Scientist: The target is the histidine-containing phosphotransfer protein from Papaver: MQGTLIRQQYDELVRMRGVVGLDFIVNVLTTFCNDMDDIISKLETQHMMRHPYIRPKWIEKIKESSHYVGSDKVTEACNEYQKAKKQRKAAKCERALLQLRREFNHVKSEFLEIIELERKIIRIQLQGPDTPAESTGSSSPRQP

The starting nanobody, numbered sequentially, is: EVQLVESGGGLVQAGGSLRLSCVASGITDPLYMQAWYRQPPGNERDWVATIVAGLEYYADSVKGRFTVSRDNAKNTLYLQMNSLEPEDTATYYCWDFSNKIWGQGTLVTVSS

Predicted starting complex, target first:
């Protein structure tokens, strides 16, 4: 049974929700999923177009993000892709990208479950008395 | 084991700027959830800013003046402090949520 580091450290995320605001966990997990989807889609498109060049910063970002959530299988897929690309073995590159997408989709599915739970918690708390720390929406992340 | 070392504190005039650094050594947390807190003289530690997943969160008292950032390659957390006010005088600490450790702190003194 494999879980992400996010499930193992959920108590810390809950503590920060109390400091930053009710939508903290939803915002973090949603941003992660969107950013990873974007980068993986770019890799898939580049591979489909048979581009000979990998952008190292894309793979680096995926590895950093997978360490961020503790997904060893996403990191393993990245490593296999880089190895296959260096060896110029197109079939192995394709298999590694399919594996990368599958492992990320598993992480994303887990995060979507957590997001749904968090939204139920937010609804329950909004039915109760007002709290002094409820203004989480005004603490918007700095950019992308 | 992980250690956090803050630096960059000092004496600065009101309206000035400082940049604090927090260098982590040892095995780092894959989550990269870290924060800045500050402890004014004779008071408890107050939350200042948090960075996680590329998202930045700030206490209302520093919003628009302070910027938290992280260089993952150098394993370093930064706090850029602009438009400093005397009430920003405090010992500043970095905090790593996963390892539950504090740095030793760096003193910032803002004079009128």

All structures and binding outcomes here are computed rather than measured.

What does L31→F + Y32→S + A53→K + L55→F do to the nanobody?

Colleague: It ranks far worse than the start. Originally, the backbone of CDR1's L31 hydrogen-bonds to target Y68, and Y32 rests against that tyrosine. In CDR2, A53 grazes target V28 and Y68, while L55 meets V28 and T31. The variant has no reliable placement, and no single replacement can be blamed.

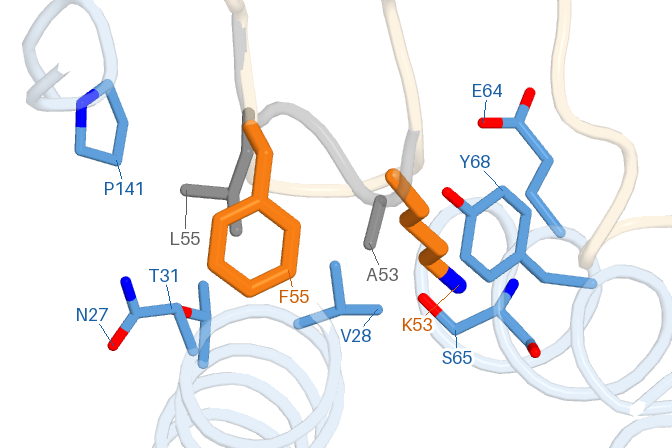
L55→F and A53→K overlaid on the earlier pose near target V28, T31 and Y68, with old side chains gray, new ones orange and target residues blue. Only one of the repeated predictions is pictured each time, with dashes for its possible hydrogen bonds; some don't hold up in repeat predictions, and the text doesn't count them.

Scientist: What about Y57→I, in CDR2?

Colleague: The predicted effect is strongly negative. Y57 lies against target V20 and F24, and with isoleucine the binding position becomes uncertain. A shorter, branched side chain may cover that hydrophobic patch poorly.

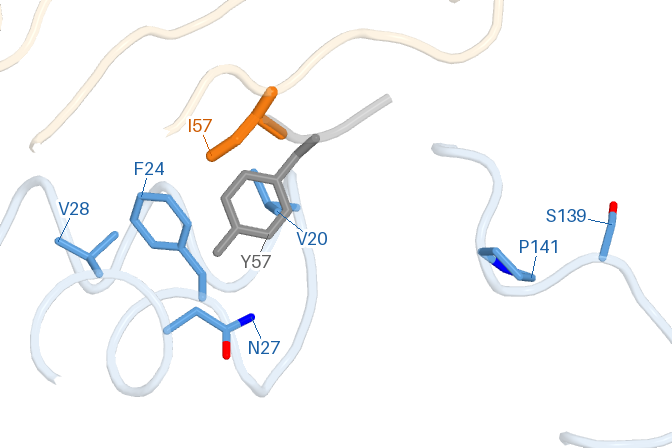
Y57→I with target V20, F24, N27 and V28.

Scientist: And G54→L, in the same loop?

Colleague: That ranks worse. G54 only brushes target Y68, and the leucine variant cannot be placed with confidence. The loop may need glycine's small size or backbone freedom.

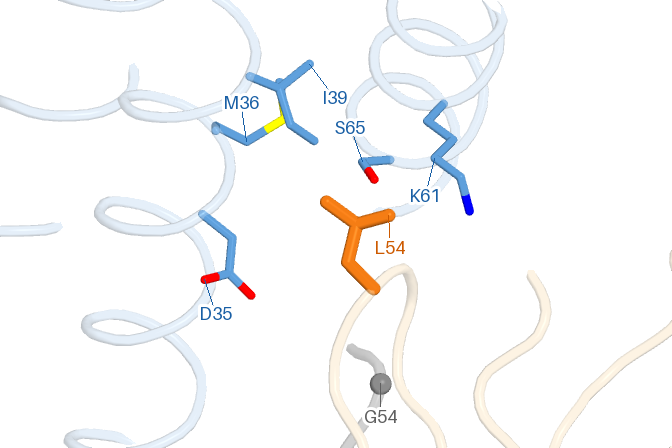
G54→L with target D35, K61 and S65.

Scientist: How does L55→Y fare?

Colleague: It ranks far better and becomes the running best. Leucine touched target V28 and T31, whereas tyrosine lies against T31 and F32 and hydrogen-bonds to D35. A ring with a polar tip seems to suit this mixed surface. The binder also gains hydrogen bonds from Y57 to target N27, and from N72 to target E64 and Y68.

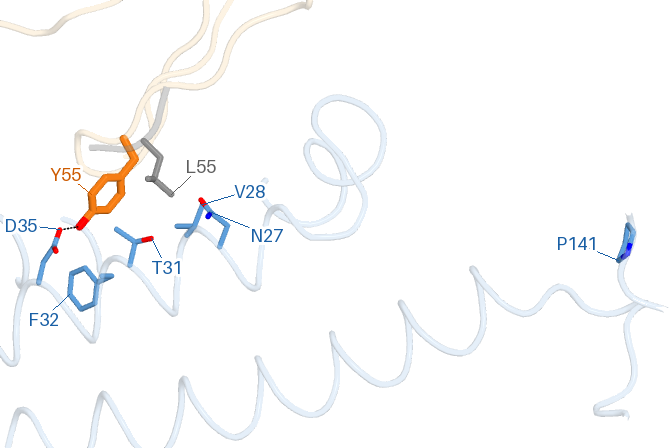
L55→Y with target V28, T31, F32 and D35.

Scientist: Keeping Y55, what comes of P30→S + T50→Y + Y57→L + F97→Y?

Colleague: A strongly negative predicted effect, with no trustworthy pose. In the running best, CDR1's P30 touches target L5 and H67, CDR2's T50 touches M16, and CDR3's F97 meets E12 and M16. Y57 covers V20, F24 and V28 and bonds to N27. Replacing it again is a plausible cause, though this round cannot isolate it.

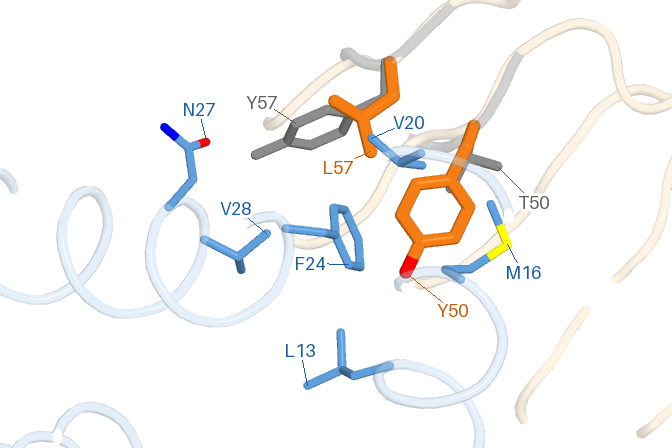
Y57→L and T50→Y overlaid on the earlier pose near target M16, V20 and F24.

Scientist: What happens with Y55→M?

Colleague: The design ranks far worse. Methionine touches target V28 and T31 but gives up F32 and the hydrogen bond to D35. The binder shifts, losing its contacts from M33 to target E12, A53 to Y68 and Y57 to N27. Hydrophobic bulk alone seems insufficient here.

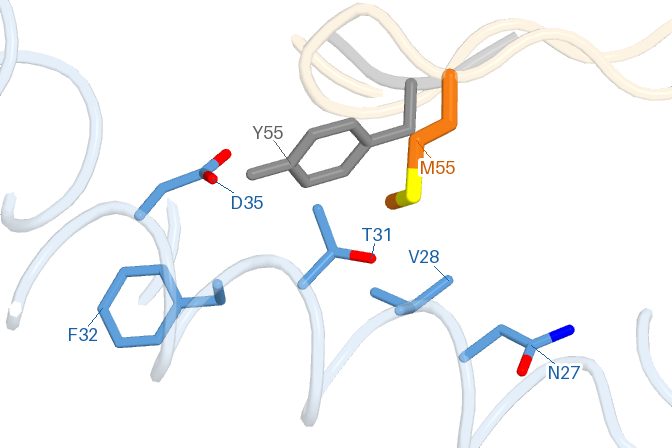
Y55→M with target V28, T31, F32 and D35.

Scientist: And M33→F, in CDR1?

Colleague: The predicted effect is about neutral, so M33 stays. Phenylalanine keeps methionine's contacts with target E12 and L13 and adds M16. Binder K100 also comes near target R15, and repulsion between those positive charges might offset any gain.

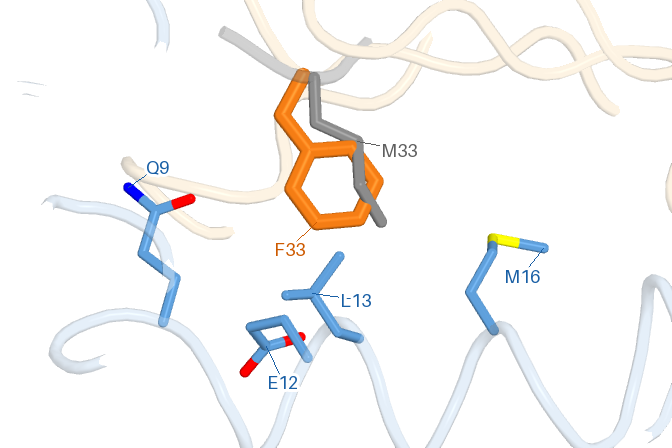
M33→F with target E12, L13 and M16.

Scientist: What does F97→Y do alone?

Colleague: It ranks worse than the running best. The ring keeps target M16 but leaves E12, and the pose moves. Binder Y32 gains target H67, but framework W47 loses M16 and K100 approaches the like-charged R15. The added hydroxyl may be awkward to accommodate.

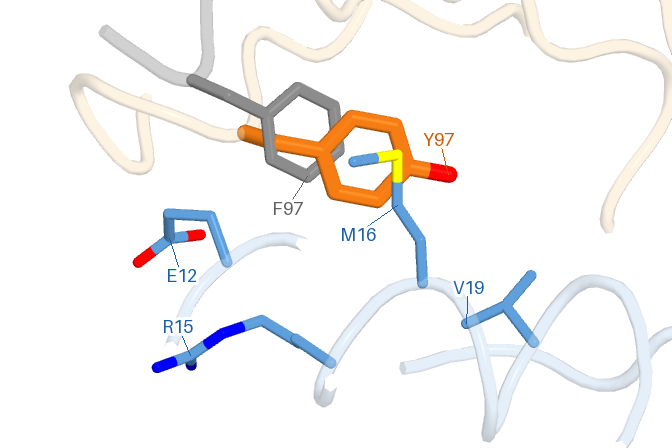
F97→Y with target E12, R15 and M16.

Scientist: Next is M33→Y + Y57→I + F97→R + K100→R.

Colleague: The predicted effect is strongly negative, and the binder finds no dependable position. The round alters three residues that touch target E12, including CDR3's K100, which forms a salt bridge with it. Y57→I was already damaging alone, so we learn little about the others.

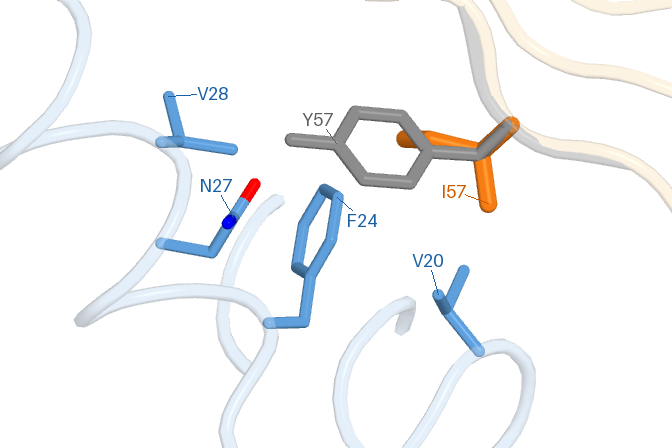
Y57→I overlaid on the earlier pose near target V20, F24, N27 and V28.

Scientist: How about F97→N?

Colleague: That ranks far worse. Asparagine still touches target E12 and hydrogen-bonds to Q9, but it leaves M16. As the binder shifts, T50 also loses target M16, V52 loses F24, and Y57 loses its bond to N27. Those wider losses probably outweigh the new bond.

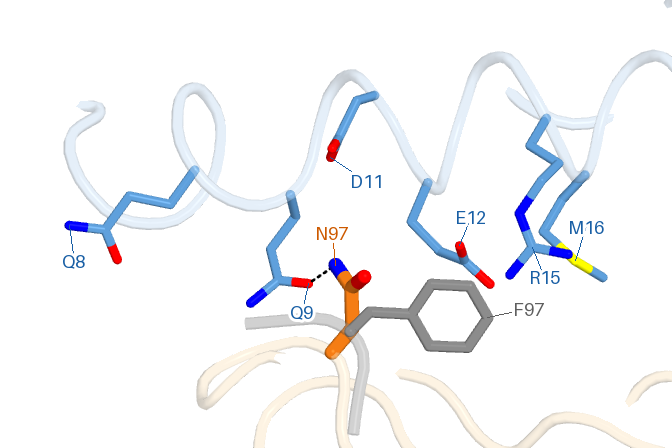
F97→N with target Q9, E12 and M16.

Scientist: What follows from Y32→L + Y57→W + F97→D + S98→M?

Colleague: The predicted effect is negative. Residue 32 trades target Q9 for E64 and H67 while keeping Y68. W57 covers the same hydrophobic patch without bonding to N27. D97 forms a salt bridge with target R15 but sits beside the like-charged E12, and M98 loses serine's hydrogen bond to Q9. The pose moves, bringing binder M33 and V52 onto target Y68 but separating W47 from M16 and Y55 from F32. The replacements' individual effects remain unclear.

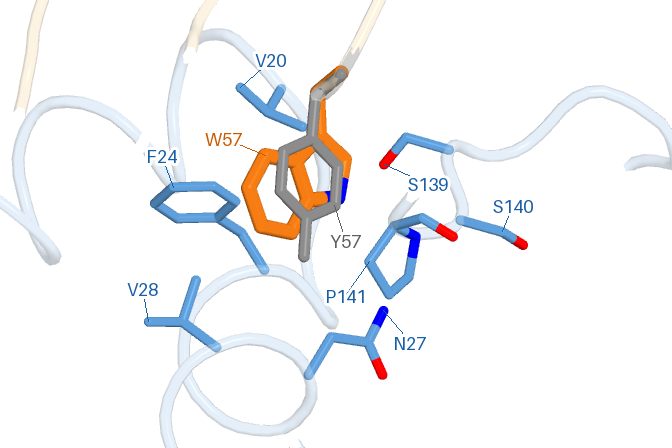
Y57→W, with the old binder overlaid on the new pose, near target V20, F24, N27 and V28.

Scientist: And F97→H?

Colleague: It ranks about the same, so F97 stays. Histidine keeps contact with target E12 and M16 and adds hydrogen bonds to E12 and R15. A compact polar ring appears tolerated, though the contacts don't explain why the extra bonds bring no gain.

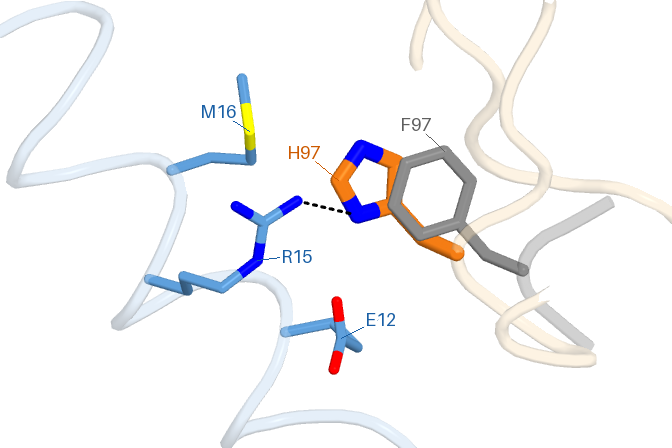
F97→H with target E12, R15 and M16.

Scientist: What does Y55→N do?

Colleague: Its predicted effect is negative. Asparagine touches only target T31, losing F32 and D35, probably for lack of reach. Binder A53 also leaves target Y68, and Y57 no longer bonds to N27. Why it suffers less than methionine is unclear.

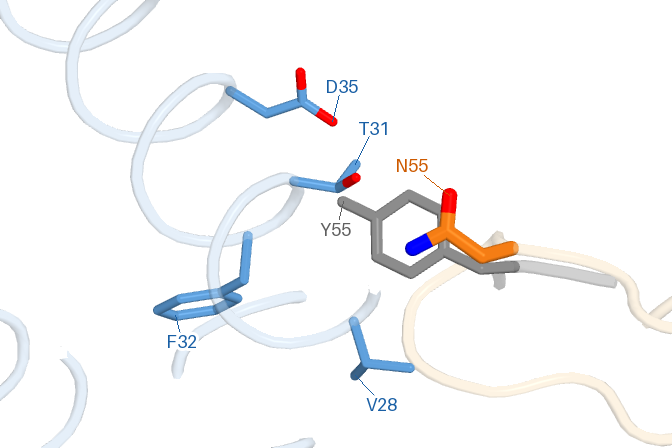
Y55→N with target T31, F32 and D35.

Scientist: And Y32→L by itself?

Colleague: It ranks better and is the new running best. Tyrosine lay against target Q9 and Y68, while leucine keeps Q9 and settles against L5 and I6. Those aliphatic residues plausibly suit it well enough to make up for both L32 and A53 leaving target Y68. The earlier combination placed this leucine differently, so its fit seems to depend on the pose.

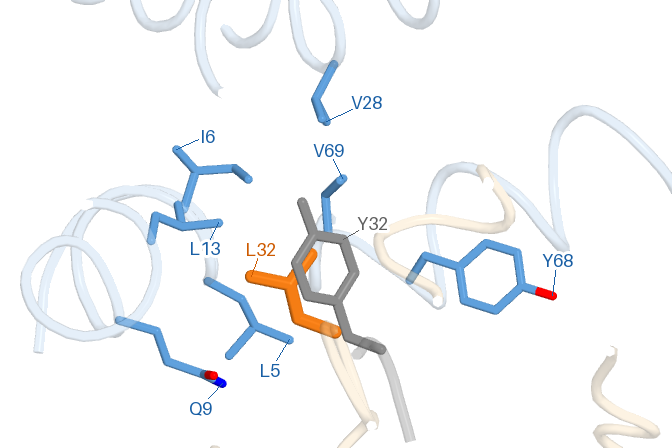
Y32→L with target L5, I6, Q9 and Y68.

Scientist: With L32 and Y55 in place, what about P30→L + L31→R + A53→V + F97→S?

Colleague: The predicted effect is positive, and all four carry forward. L30 merely skims target Y68, giving up proline's contacts with L5 and H67. R31 takes those over, where leucine only grazed Y68, and adds a hydrogen bond to H67's backbone and a salt bridge with D72. V53 reaches target V69. S97 leaves M16 but keeps E12 and bonds to Q9. Binder L32 and Y55 also gain hydrogen bonds to the backbones of target Y68 and F32, respectively. Arginine's charge pairing may help, but no replacement can be credited separately.

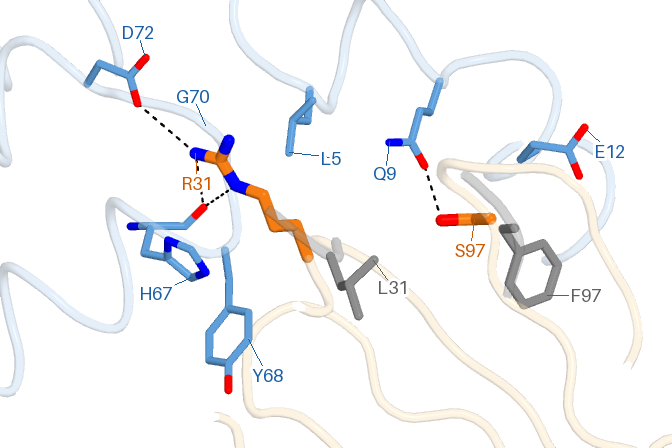
L31→R and F97→S with target L5, Q9, E12, H67 and D72.

Scientist: Which design is best overall?

Colleague: That one, which ranks far better than the start and has a confidently predicted interface: EVQLVESGGGLVQAGGSLRLSCVASGITDLRLMQAWYRQPPGNERDWVATIVVGYEYYADSVKGRFTVSRDNAKNTLYLQMNSLEPEDTATYYCWDSSNKIWGQGTLVTVSS

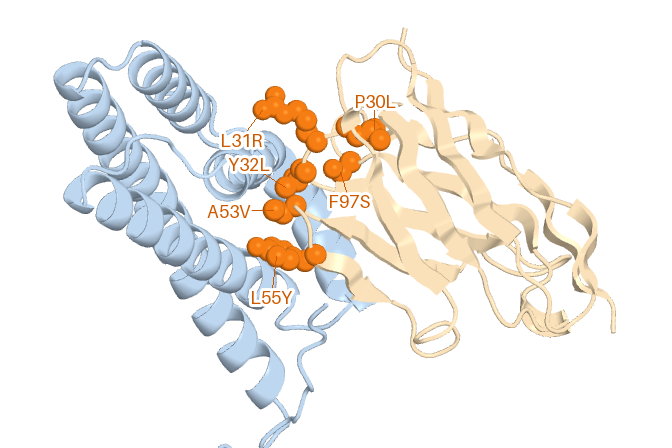
The final complex, with the target pale blue, the binder pale orange and side chains that differ from the start as orange spheres.

Scientist: So what does this target want from a binder?

Colleague: The predictions favor hydrophobic cover over its helices, with polar partners at the edges. Binder M33, W47, T50, V52 and Y57 cover the patch formed by target L13, M16, V19, V20, F24 and V28. Position 55 favors tyrosine, spanning target T31, F32 and D35, and position 32 favors leucine against L5 and I6. The best design also pairs binder R31 with target D72, K100 with E12, and S97 and S98 with Q9.

Position 97 seems to depend on context: histidine matches phenylalanine, tyrosine and asparagine rank worse, and serine appears only alongside other replacements. The predictions argue against swapping Y57 for an aliphatic residue, putting leucine at 54, giving up Y55, or gaining a local hydrogen bond while pulling the binder off the hydrophobic patch.